The target is a type II toxin-antitoxin system PemK/MazF family toxin from Cyanophyceae.

Target sequence: MFREIKKTRPAVIVNSDYIGKLPLKLVVPITNWQSSFSSNLCHIYLTPTSDNGLSKLSSADALQLRSVDLERFIRKLGFLSTSELEEIITAIAIIIESDR

Starting antibody Fv, numbered sequentially along each chain: VH: DVQLQESGPSLVKPSQTLSLTCSVTGDAVTNRYWSWIRKFPGNRLEYMGFVSMLGSVYYNPSLKSRISITRDTSKNQYYLDLNSVTTEDTATYYCANLDLEYWGQGTLVTVSA VL: DIVLTQSPATLSVTPGNSVSLSCRASQSIEKDLHWYQQKSHESPRLLIKYASELESGIPSRFSGSGSGTDFTLSINSVETEDFGMYFCQQAYGQPLTFGGGTKLEIK

This is the structural model for those sequences.
């Protein structure tokens, strides 16, 4: 699932549902795809689909994982597939060295 | 410098599986997204699909259940399998990176009885 | 799929003259359009990225322009080594798609 944030920037919510209802969400921002990203593990290639609401080839920038206040969300844009979300979460896990 | 080289049979019979190998030198196969593209007689190019750095795949819907792209990190190779081929699958097959910035030299595969 | 239509199909030119090749997209693709050259028995060679960004190692006589649906590749003072096929390719959506090509040949 991803949503539009104030300053008109889409982002993917990556919170575990297990955390419950908090005033903050962990998000990964979405940008346009650039060819320089294709060798960068931090950028996950996202293809537009009818479900995900993207208009063009895009990147989830896992290095810019951050918390965002719920009141900054404007609207829901769609859903990522399970495999797209898993790829983003895997990139985050690698970046933070979750296997140490 | 990254270099890509296609290999595999030049002749495949109808209904068989077309299997090609792309050998990657100059970088680890896990460090990039990798694509397959083909060029039909008459100069029509078709993007076939890719494998991601983490092993996820994208397939062109036109090839849907016939295509498989895999890789072998120990051999530094990635592969194309195209099932149930017909003469319409006769083409030159190329490996390339995701953004199609550099390509292999291409290998002609003819599908003929 | 995003359809790219290239024109003309064939372009005959005397070396030293300049030419322009057209690529039109079936929908806006912003500037997400790349140009390739393919000579006989060779693989495609990237010339221009993102409509107008010249790839490293490509002669400056090549240039690209356009955005949205209409794109142009220009070759200033064509050289004999420039003859061959030229393809446009959109990078806006999957599947990636190519134009049908323009053959540049000696007049």
């Amino acid at each position: 699932m991803f949503r539009e944030i104030k300053k008109t920037r889409p982002a993917v919510i990556v919170n575990s549902d297990y955390i419950g209802k908090l005033p903050l969400k962990l998000v990964v921002p979405i940008t346009n795809w650039q060819s320089s990203f294709s060798s960068n593990l931090c950028h996950i290639y996202l293809t537009p689909t009818s479900d995900n609401g993207l208009s063009k080839l895009s990147s989830a920038d896992a290095l810019q994982l951050r918390s965002v206040d719920l009141e900054r969300f404007i609207r829901k844009l769609g859903f990522l597939s399970t495999s797209e979300l898993e790829e983003i979460i895997t990139a985050i896990a690698i970046i933070i060295e979750s296997d140490r | 410098d990254v270099q890509l080289q296609e290999s595999g049979p030049s002749l495949v019979k109808p209904s068989q599986t077309l299997s090609l190998t792309c050998s990657v030198t100059g970088d680890a196969v896990t460090n990039r997204y990798w694509s397959w593209i083909r060029k039909f007689p008459g100069n029509r190019l078709e993007y076939m699909g890719f494998v991601s750095m983490l092993g996820s795949v994208y397939y062109n819907p036109s090839l849907k259940s016939r295509i498989s792209i895999t890789r072998d990190t120990s051999k530094n190779q990635y592969y194309l399998d195209l099932n149930s081929v017909t003469t319409e699958d006769t083409a030159t097959y190329y490996c390339a990176n995701l953004d199609l910035e550099y390509w292999g030299q291409g290998t002609l595969v003819t599908v003929s009885a | 799929d995003i359809v790219l239509t290239q024109s003309p199909a064939t372009l005959s030119v005397t070396p030293g003259n300049s030419v322009s090749l057209s690529c039109r997209a079936s929908q806006s693709i912003e500037k997400d359009l790349h140009w390739y050259q393919q000579k006989s028995h060779e693989s495609p060679r990237l010339l221009i990225k993102y409509a107008s960004e010249l790839e490293s190692g490509i002669p400056s006589r090549f240039s690209g322009s356009g955005s949205g649906t209409d794109f142009t590749l220009s070759i200033n003072s064509v050289e004999t080594e420039d003859f061959g096929m030229y393809f446009c390719q959109q990078a806006y959506g999957q599947p990636l798609t190519f134009g049908g090509g323009t053959k540049l040949e000696i007049k």

All structures and binding effects described here are computed, not measured.

What happens if the starting design takes R to S at VH position 32, D to G at VH position 99 and L to K at VL position 96? VH R32 rests against target S39. VH D99, in CDR-H3, hydrogen-bonds to target W33 and S38 and touches S35, while VL L96 grazes target Y45 and L57.

Result: The variant is a far poorer predicted binder, with no reliable placement on the target. Glycine cannot supply the aspartate's side-chain hydrogen bonds, though any of the mutations could be responsible.

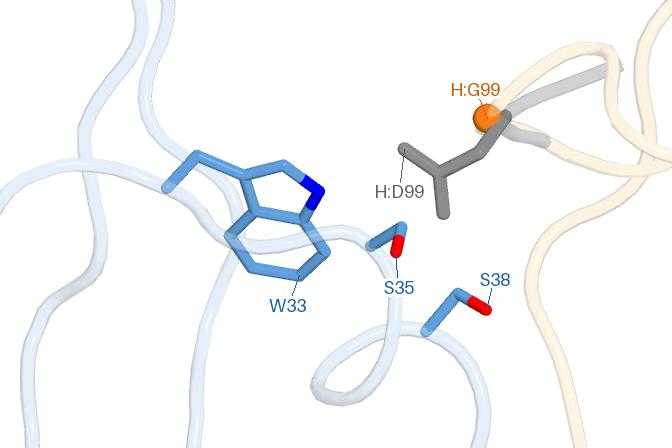
VH D99G beside target W33, S35 and S38, with the old side chain gray, the new one orange and target residues blue. In every panel, a dashed line is a polar contact in that particular model; the description keeps to bonds found in a majority of the models.

How do M to S at VH position 53, D to H at VH position 99 and K to V at VL position 49 fare? VH M53, in CDR-H2, lies against target S39, N40 and L41. VH D99 bonds to target W33 and S38, and framework residue VL K49 to target S35.

Result: These mutations are predicted to diminish binding sharply, and no dependable pose emerges. Disturbing hydrophobic packing and polar contacts together may be too much.

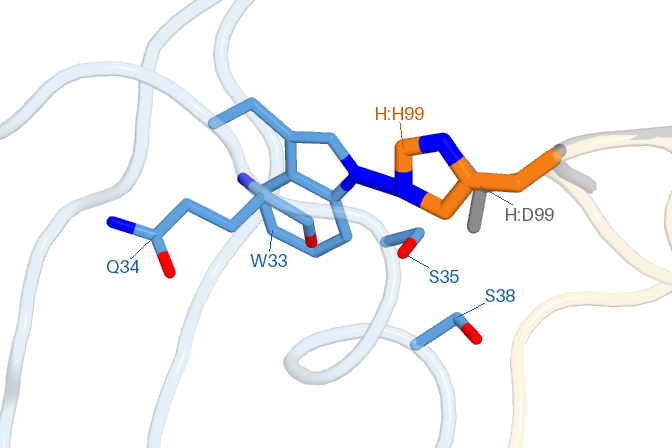
VH D99H with target W33, Q34, S35 and S38.

What about M to P at VH position 53, L to S at VL position 54 and Y to F at VL position 92? VH M53 covers target S39 to L41, and VL L54 has no lasting contact. VL Y92, in CDR-L3, leans on target S55 and K56 and shares a backbone hydrogen bond with L57.

Result: Predicted binding is essentially unchanged. VL F92 keeps the tyrosine's contacts, suggesting that the hydroxyl is dispensable. VH P53 makes no steady contact and VH L54 loses target L41, at surprisingly little cost.

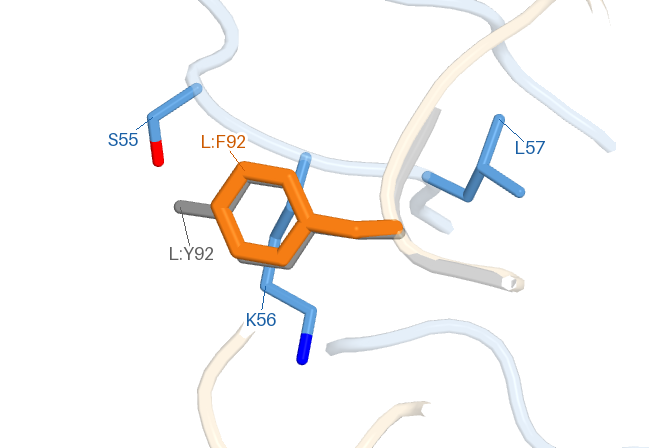
VL Y92F next to target S55, K56 and L57.

What follows from D to E at VL position 32 and L to W at VL position 96? VL D32, in CDR-L1, forms a salt bridge with target K56. VL L96 only brushes target Y45 and L57.

Result: The variant badly underperforms in silico and has no convincing pose. Glutamate preserves the charge, so crowding by tryptophan seems the likelier cause.

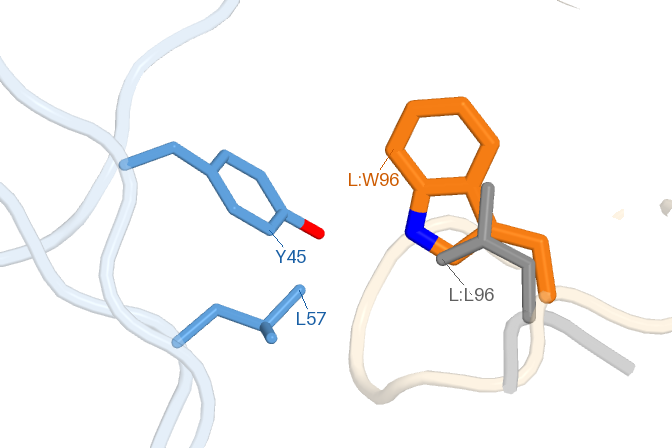
VL L96W near target Y45 and L57.

How does the design respond to S to N at VH position 56 and D to Y at VL position 32? VH S56, in CDR-H2, just reaches target helix residue E87, and VL D32 pairs with target K56.

Result: The variant is on a par with the current lead in silico. VH N56 touches and hydrogen-bonds to target E87. VL Y32 trades the salt bridge for a hydrogen bond to target N32, and VH L54 loses target L41. Gains and losses may cancel.

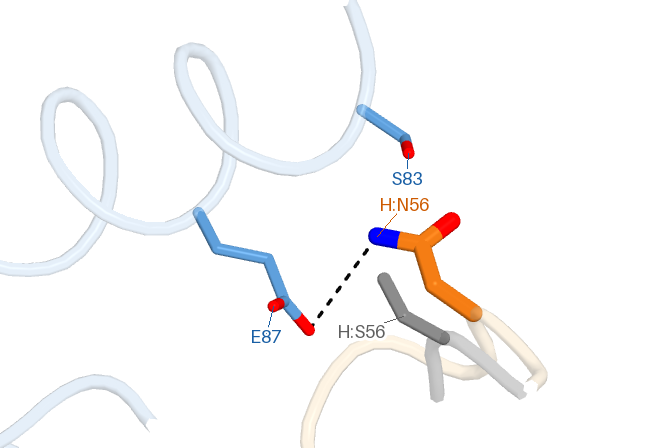
VH S56N with target S83 and E87.

What comes of F to L at VH position 50, D to E at VL position 32 and Y to F at VL position 92? VH F50 sits against target Y45, in a strand. Both VL residues engage target K56, with VL Y92 also meeting S55 and L57.

Result: Predicted binding holds level. VH L50 still meets target Y45, and both new VL residues keep K56. VH Y33 and L54 gain contacts, while VH D99 and E101 each lose a hydrogen bond. Since VL E32 is tolerated here, the tryptophan probably caused the earlier collapse.

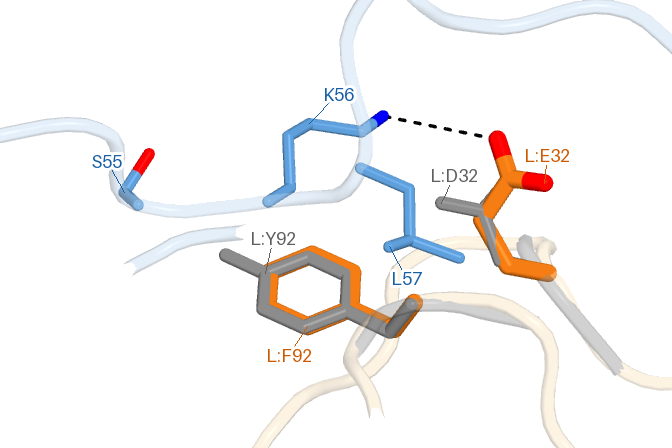
VL Y92F and D32E around target S55, K56 and L57.

What do E to M at VL position 30 and G to Q at VL position 93 do? VL E30 makes another salt bridge to target K56, and VL G93 skims target L57.

Result: The pair is expected neither to help nor to hurt. The bridge disappears, VL Q93 lightly touches target P48, S55 and L57, and VL Y50 gains packing against target S35. VL D32 may be partner enough for the lysine.

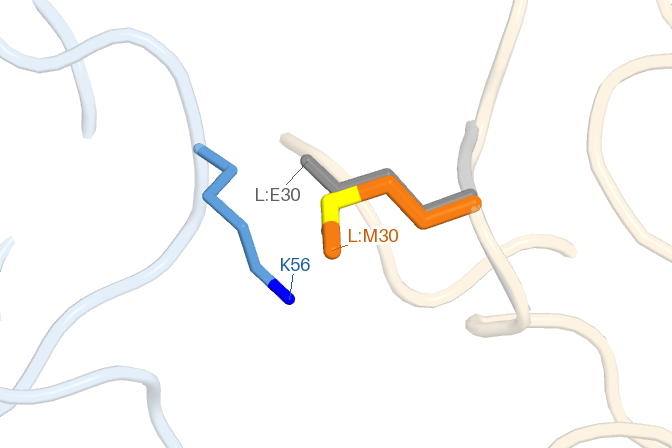
VL E30M beside target K56.

What is the effect of L to F at VH position 54 and S to T at VH position 56? VH L54 nestles against target L41 and the helix residues E87 and T90. VH S56 has only a glancing contact with target E87.

Result: This is a better predicted binder and becomes the current lead. VH F54 keeps target E87 and T90 but not L41, while VH T56 touches and hydrogen-bonds to E87. Closer contact with the helix may outweigh packing lost at VH M53 and VL Q94, though neither mutation is tested alone.

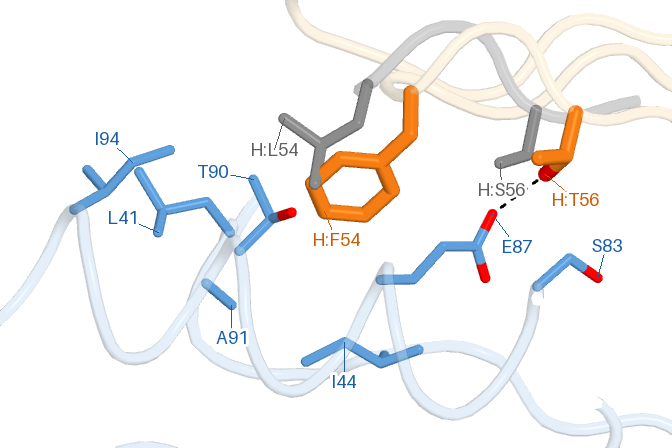
VH L54F and S56T with target L41, E87, T90 and nearby residues.

How does the new lead take L to F at VH position 98 and D to E at VH position 99? In CDR-H3, VH L98 lies against target W33 and Y45, and VH D99 bonds to target W33 and S38.

Result: The variant is predicted to bind far more weakly, without a credible pose. Both side chains grow, so the loop may no longer fit, even with its charge preserved.

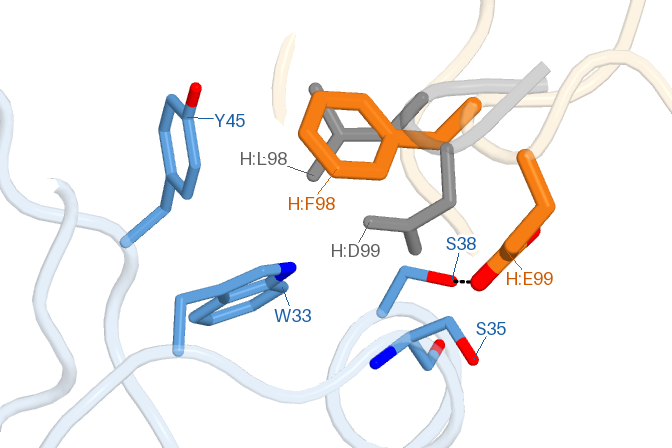
VH L98F and D99E among target W33, S35, S38 and Y45.

What about D to Q at VH position 99 and Q to W at VL position 94? VH D99 bonds to target W33 and S38. VL Q94 hydrogen-bonds to target Y45 and touches T47.

Result: The mutations are expected to hurt severely, and the complex cannot be placed with confidence. Each replaces a hydrogen-bonding residue with a larger one, which may spoil the geometry.

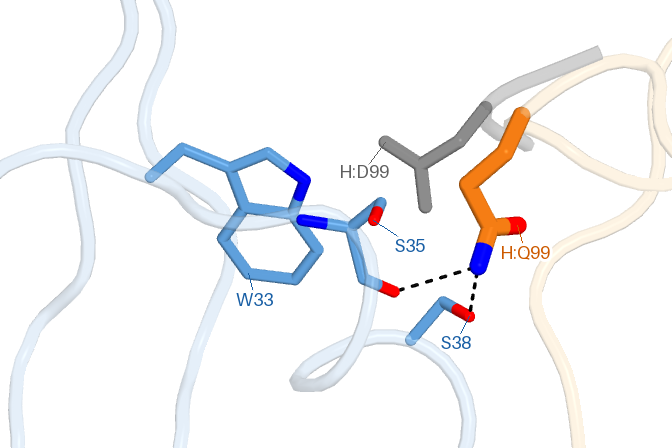
VH D99Q facing target W33, S35 and S38.

Where do F to L at VH position 54, E to K at VL position 30 and G to A at VL position 93 leave the design? VH F54 contacts target E87 and T90, VL E30 pairs with target K56, and VL G93 grazes target L57.

Result: The variant underperforms the current lead in silico. VH L54 meets target L41 and T90, VL A93 brushes target P48 and L57, and VL K30 has no stable contact. Methionine was tolerated at VL position 30, so repulsion between the new lysine and target K56 is a plausible cause.

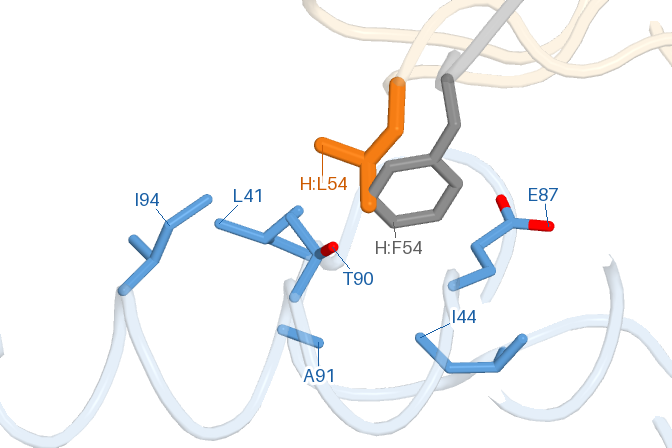
VH F54L with target L41, E87, T90 and their neighbors.

What happens with F to W at VH position 54 and L to N at VL position 96? VH F54 rests on target E87 and T90, and VL L96 is at the fringe of target L57.

Result: Predicted binding falls steeply, with no trustworthy pose. Tryptophan may be too large. However, every replacement of VL L96 has accompanied such a collapse, hinting that it supports the binding site's shape.

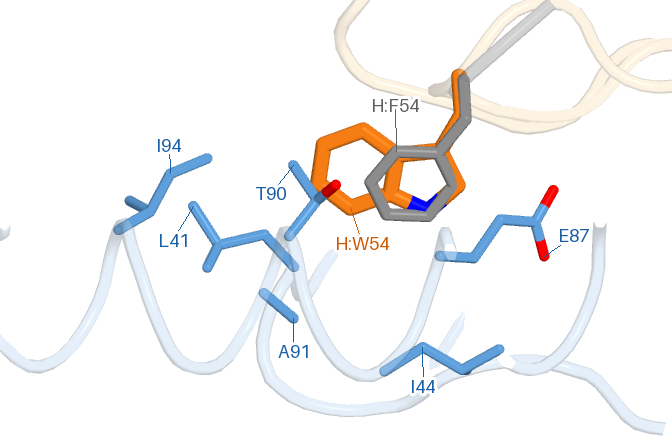
VH F54W near target L41, E87, T90 and A91.

How do L to F at VH position 98, E to F at VH position 101 and E to Q at VL position 30 perform? VH L98 contacts target W33 and Y45, VH E101 hydrogen-bonds to target S35, and VL E30 pairs with target K56.

Result: This is a much poorer predicted binder that finds no settled position. CDR-H3 gains two bulky rings and loses a hydrogen-bonding group, and either change could dislodge it.

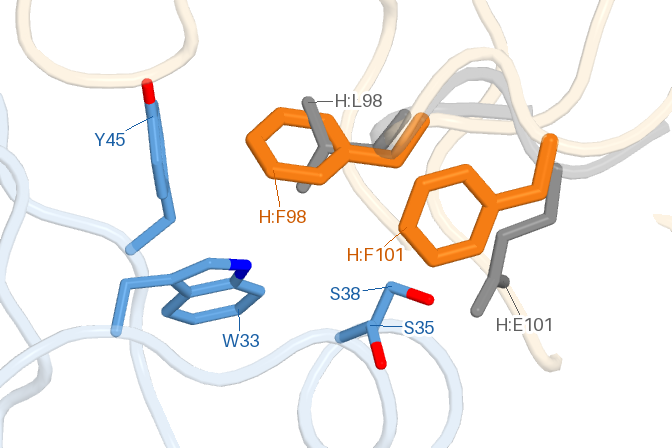
VH L98F and E101F with target W33, S35, S38 and Y45.

What if L to F at VH position 98 comes with only E to I at VL position 30? The leucine touches target W33 and Y45, and the glutamate bridges to target K56.

Result: The pair is predicted to diminish binding greatly, again without a reliable pose. VH F98 is common to three such variants, and the salt bridge was expendable earlier, so the ring probably overfills the space by the target's aromatic residues.

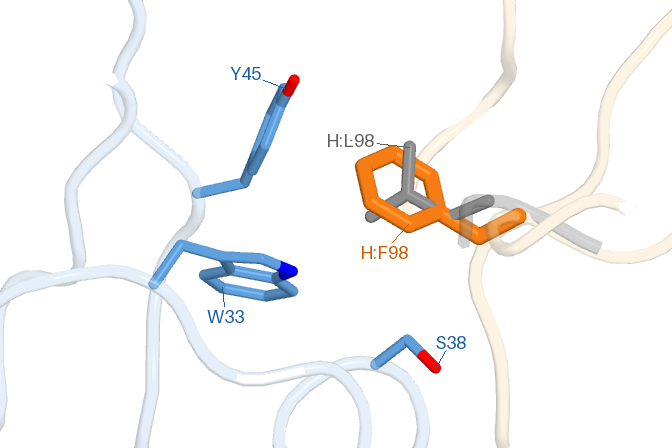
VH L98F beside target W33, S38 and Y45.

What follows from R to K at position 32, Y to R at position 33 and F to R at position 54, all in VH? R32 touches target S39. Y33, in CDR-H1, lies against target Y45 and bonds to its backbone, while F54 meets target E87 and T90.

Result: The variant is predicted to bind more weakly. VH K32 only skims target S38 and S39. VH R33 still touches target Y45 but bonds to the S38 and H43 backbones instead, and VH R54 keeps the helix contacts without forming a salt bridge. Burying unpaired charges may be the cost.

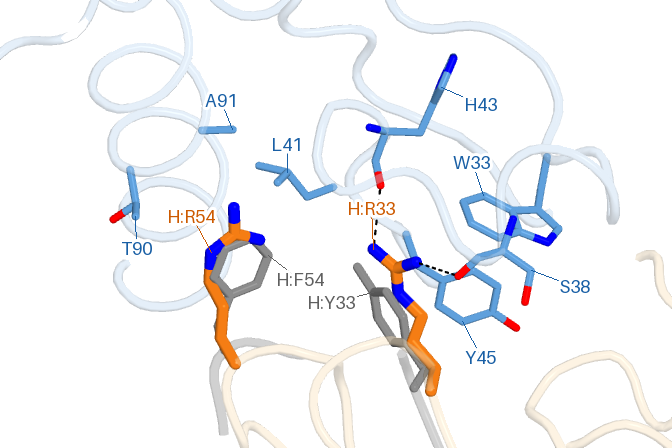
VH Y33R and F54R with target S38, H43, Y45, T90 and surrounding residues.

What do M to I at VH position 53, F to L at VH position 54 and Y to I at VL position 92 bring? VH M53 now touches only target L41, and VH F54 meets target E87 and T90. VL Y92 contacts target K56 and bonds to the L57 backbone.

Result: The variant outperforms in silico and takes over as the current lead. VH I53 spans target S39, N40 and L41, VH L54 adds L41, and VL I92 retains the tyrosine's contacts. VH Y33 gains target W33 and S38, although VH D99 and VL Y50 each lose a hydrogen bond. Compact aliphatic side chains may seat CDR-H2 more snugly, but the credit cannot be divided.

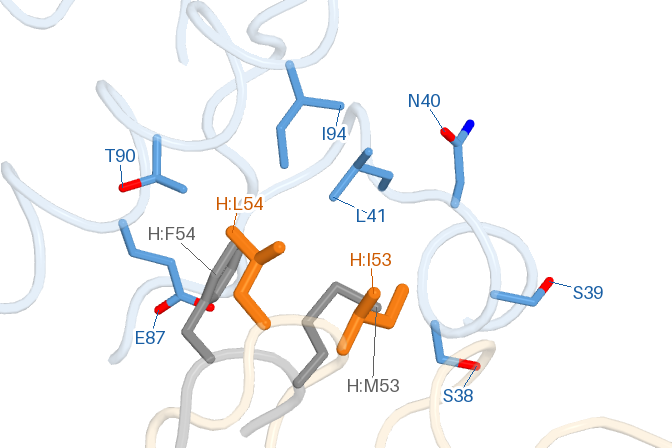
VH F54L and M53I against target S39, N40, L41, E87 and T90.

How does this lead respond to T to Y at VH position 56 and G to A at VL position 93? VH T56 touches and hydrogen-bonds to target E87. VL G93 makes faint contact with target P48 and L57.

Result: The mutations are predicted to boost binding, and both carry forward into the current lead. VH Y56 lies along target E86 and E87 and hydrogen-bonds to T90, while VL A93 rests on target P48. VH Y33 and VL Q94 gain hydrogen bonds to target H43 and T47 respectively, and VH L54 loses target L41. Broader helix coverage and the added methyl group may both contribute.

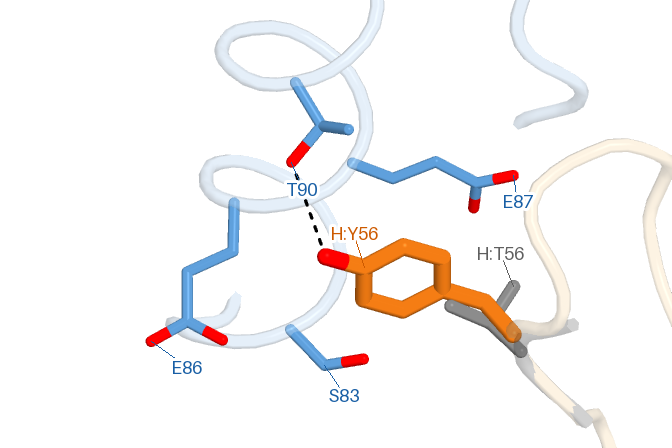
VH T56Y alongside target S83, E86, E87 and T90.

What comes of R to P at VH position 32 and A to M at VL position 93? VH R32 leans on target S39, and VL A93 on target P48.

Result: The variant is a far poorer predicted binder. VH P32 reaches target S39, N40 and L41, but VH Y33 loses W33 and S38, including a backbone hydrogen bond. VL M93 only grazes target P48, S55 and L57. Proline may reshape CDR-H1 and pull the tyrosine out of place, despite new contacts nearby.

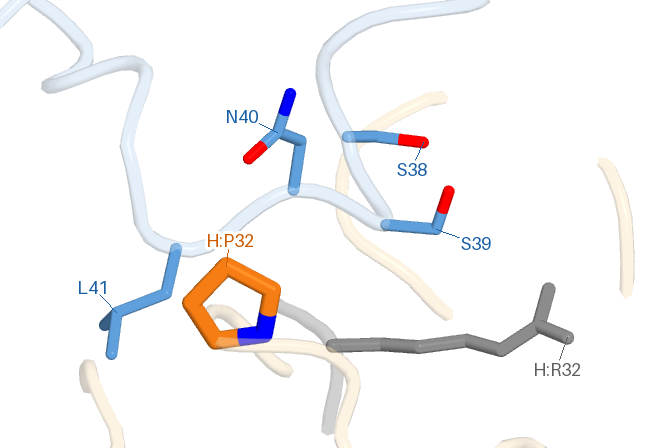
VH R32P by target S38, S39, N40 and L41.

The best design overall has M to I at VH position 53, S to Y at VH position 56, Y to I at VL position 92 and G to A at VL position 93. It is predicted to bind far more tightly than the start, with a confidently modelled interface.

Final sequence: VH: DVQLQESGPSLVKPSQTLSLTCSVTGDAVTNRYWSWIRKFPGNRLEYMGFVSILGYVYYNPSLKSRISITRDTSKNQYYLDLNSVTTEDTATYYCANLDLEYWGQGTLVTVSA VL: DIVLTQSPATLSVTPGNSVSLSCRASQSIEKDLHWYQQKSHESPRLLIKYASELESGIPSRFSGSGSGTDFTLSINSVETEDFGMYFCQQAIAQPLTFGGGTKLEIK

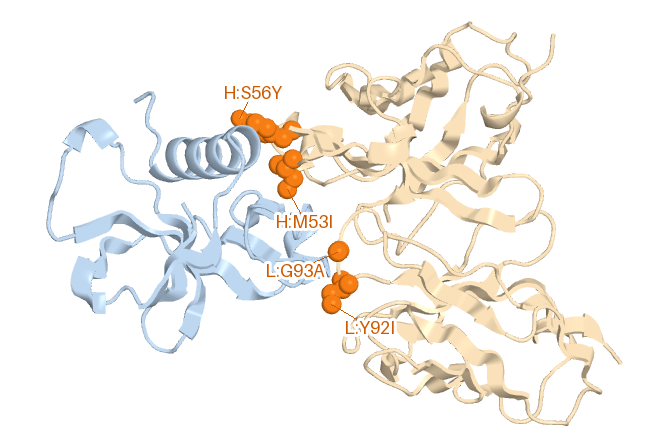
The final complex, with the target pale blue, the binder pale orange and side chains that differ from the start as orange spheres.

Around target W33, S35, S38 and Y45, the predictions favor keeping the existing fit: aromatic VH Y33, aliphatic VH L98, and the hydrogen-bonding VH D99, VH E101, VL K49 and VL Q94. Phenylalanine or leucine serves at VH position 50.

At target S39 to L41 and the helix carrying E86, E87 and T90, they favor hydrophobic VH I53 and L54, with VH S52 bonding to E87 and VH Y56 providing both a ring and a hydroxyl. Near target K56, they favor an acidic VL partner, although either salt bridge can be spared. VL position 92 suits a hydrophobic side chain with its backbone bonded to target L57, and a small alanine at VL position 93 fits against target P48.

The predictions argue against phenylalanine at VH position 98 and against replacing VH D99 or VL L96. More tentatively, they disfavor proline at VH position 32, arginine at VH positions 33 and 54, and lysine at VL position 30. All of these changes come in combination with others, so their individual effects remain inferences.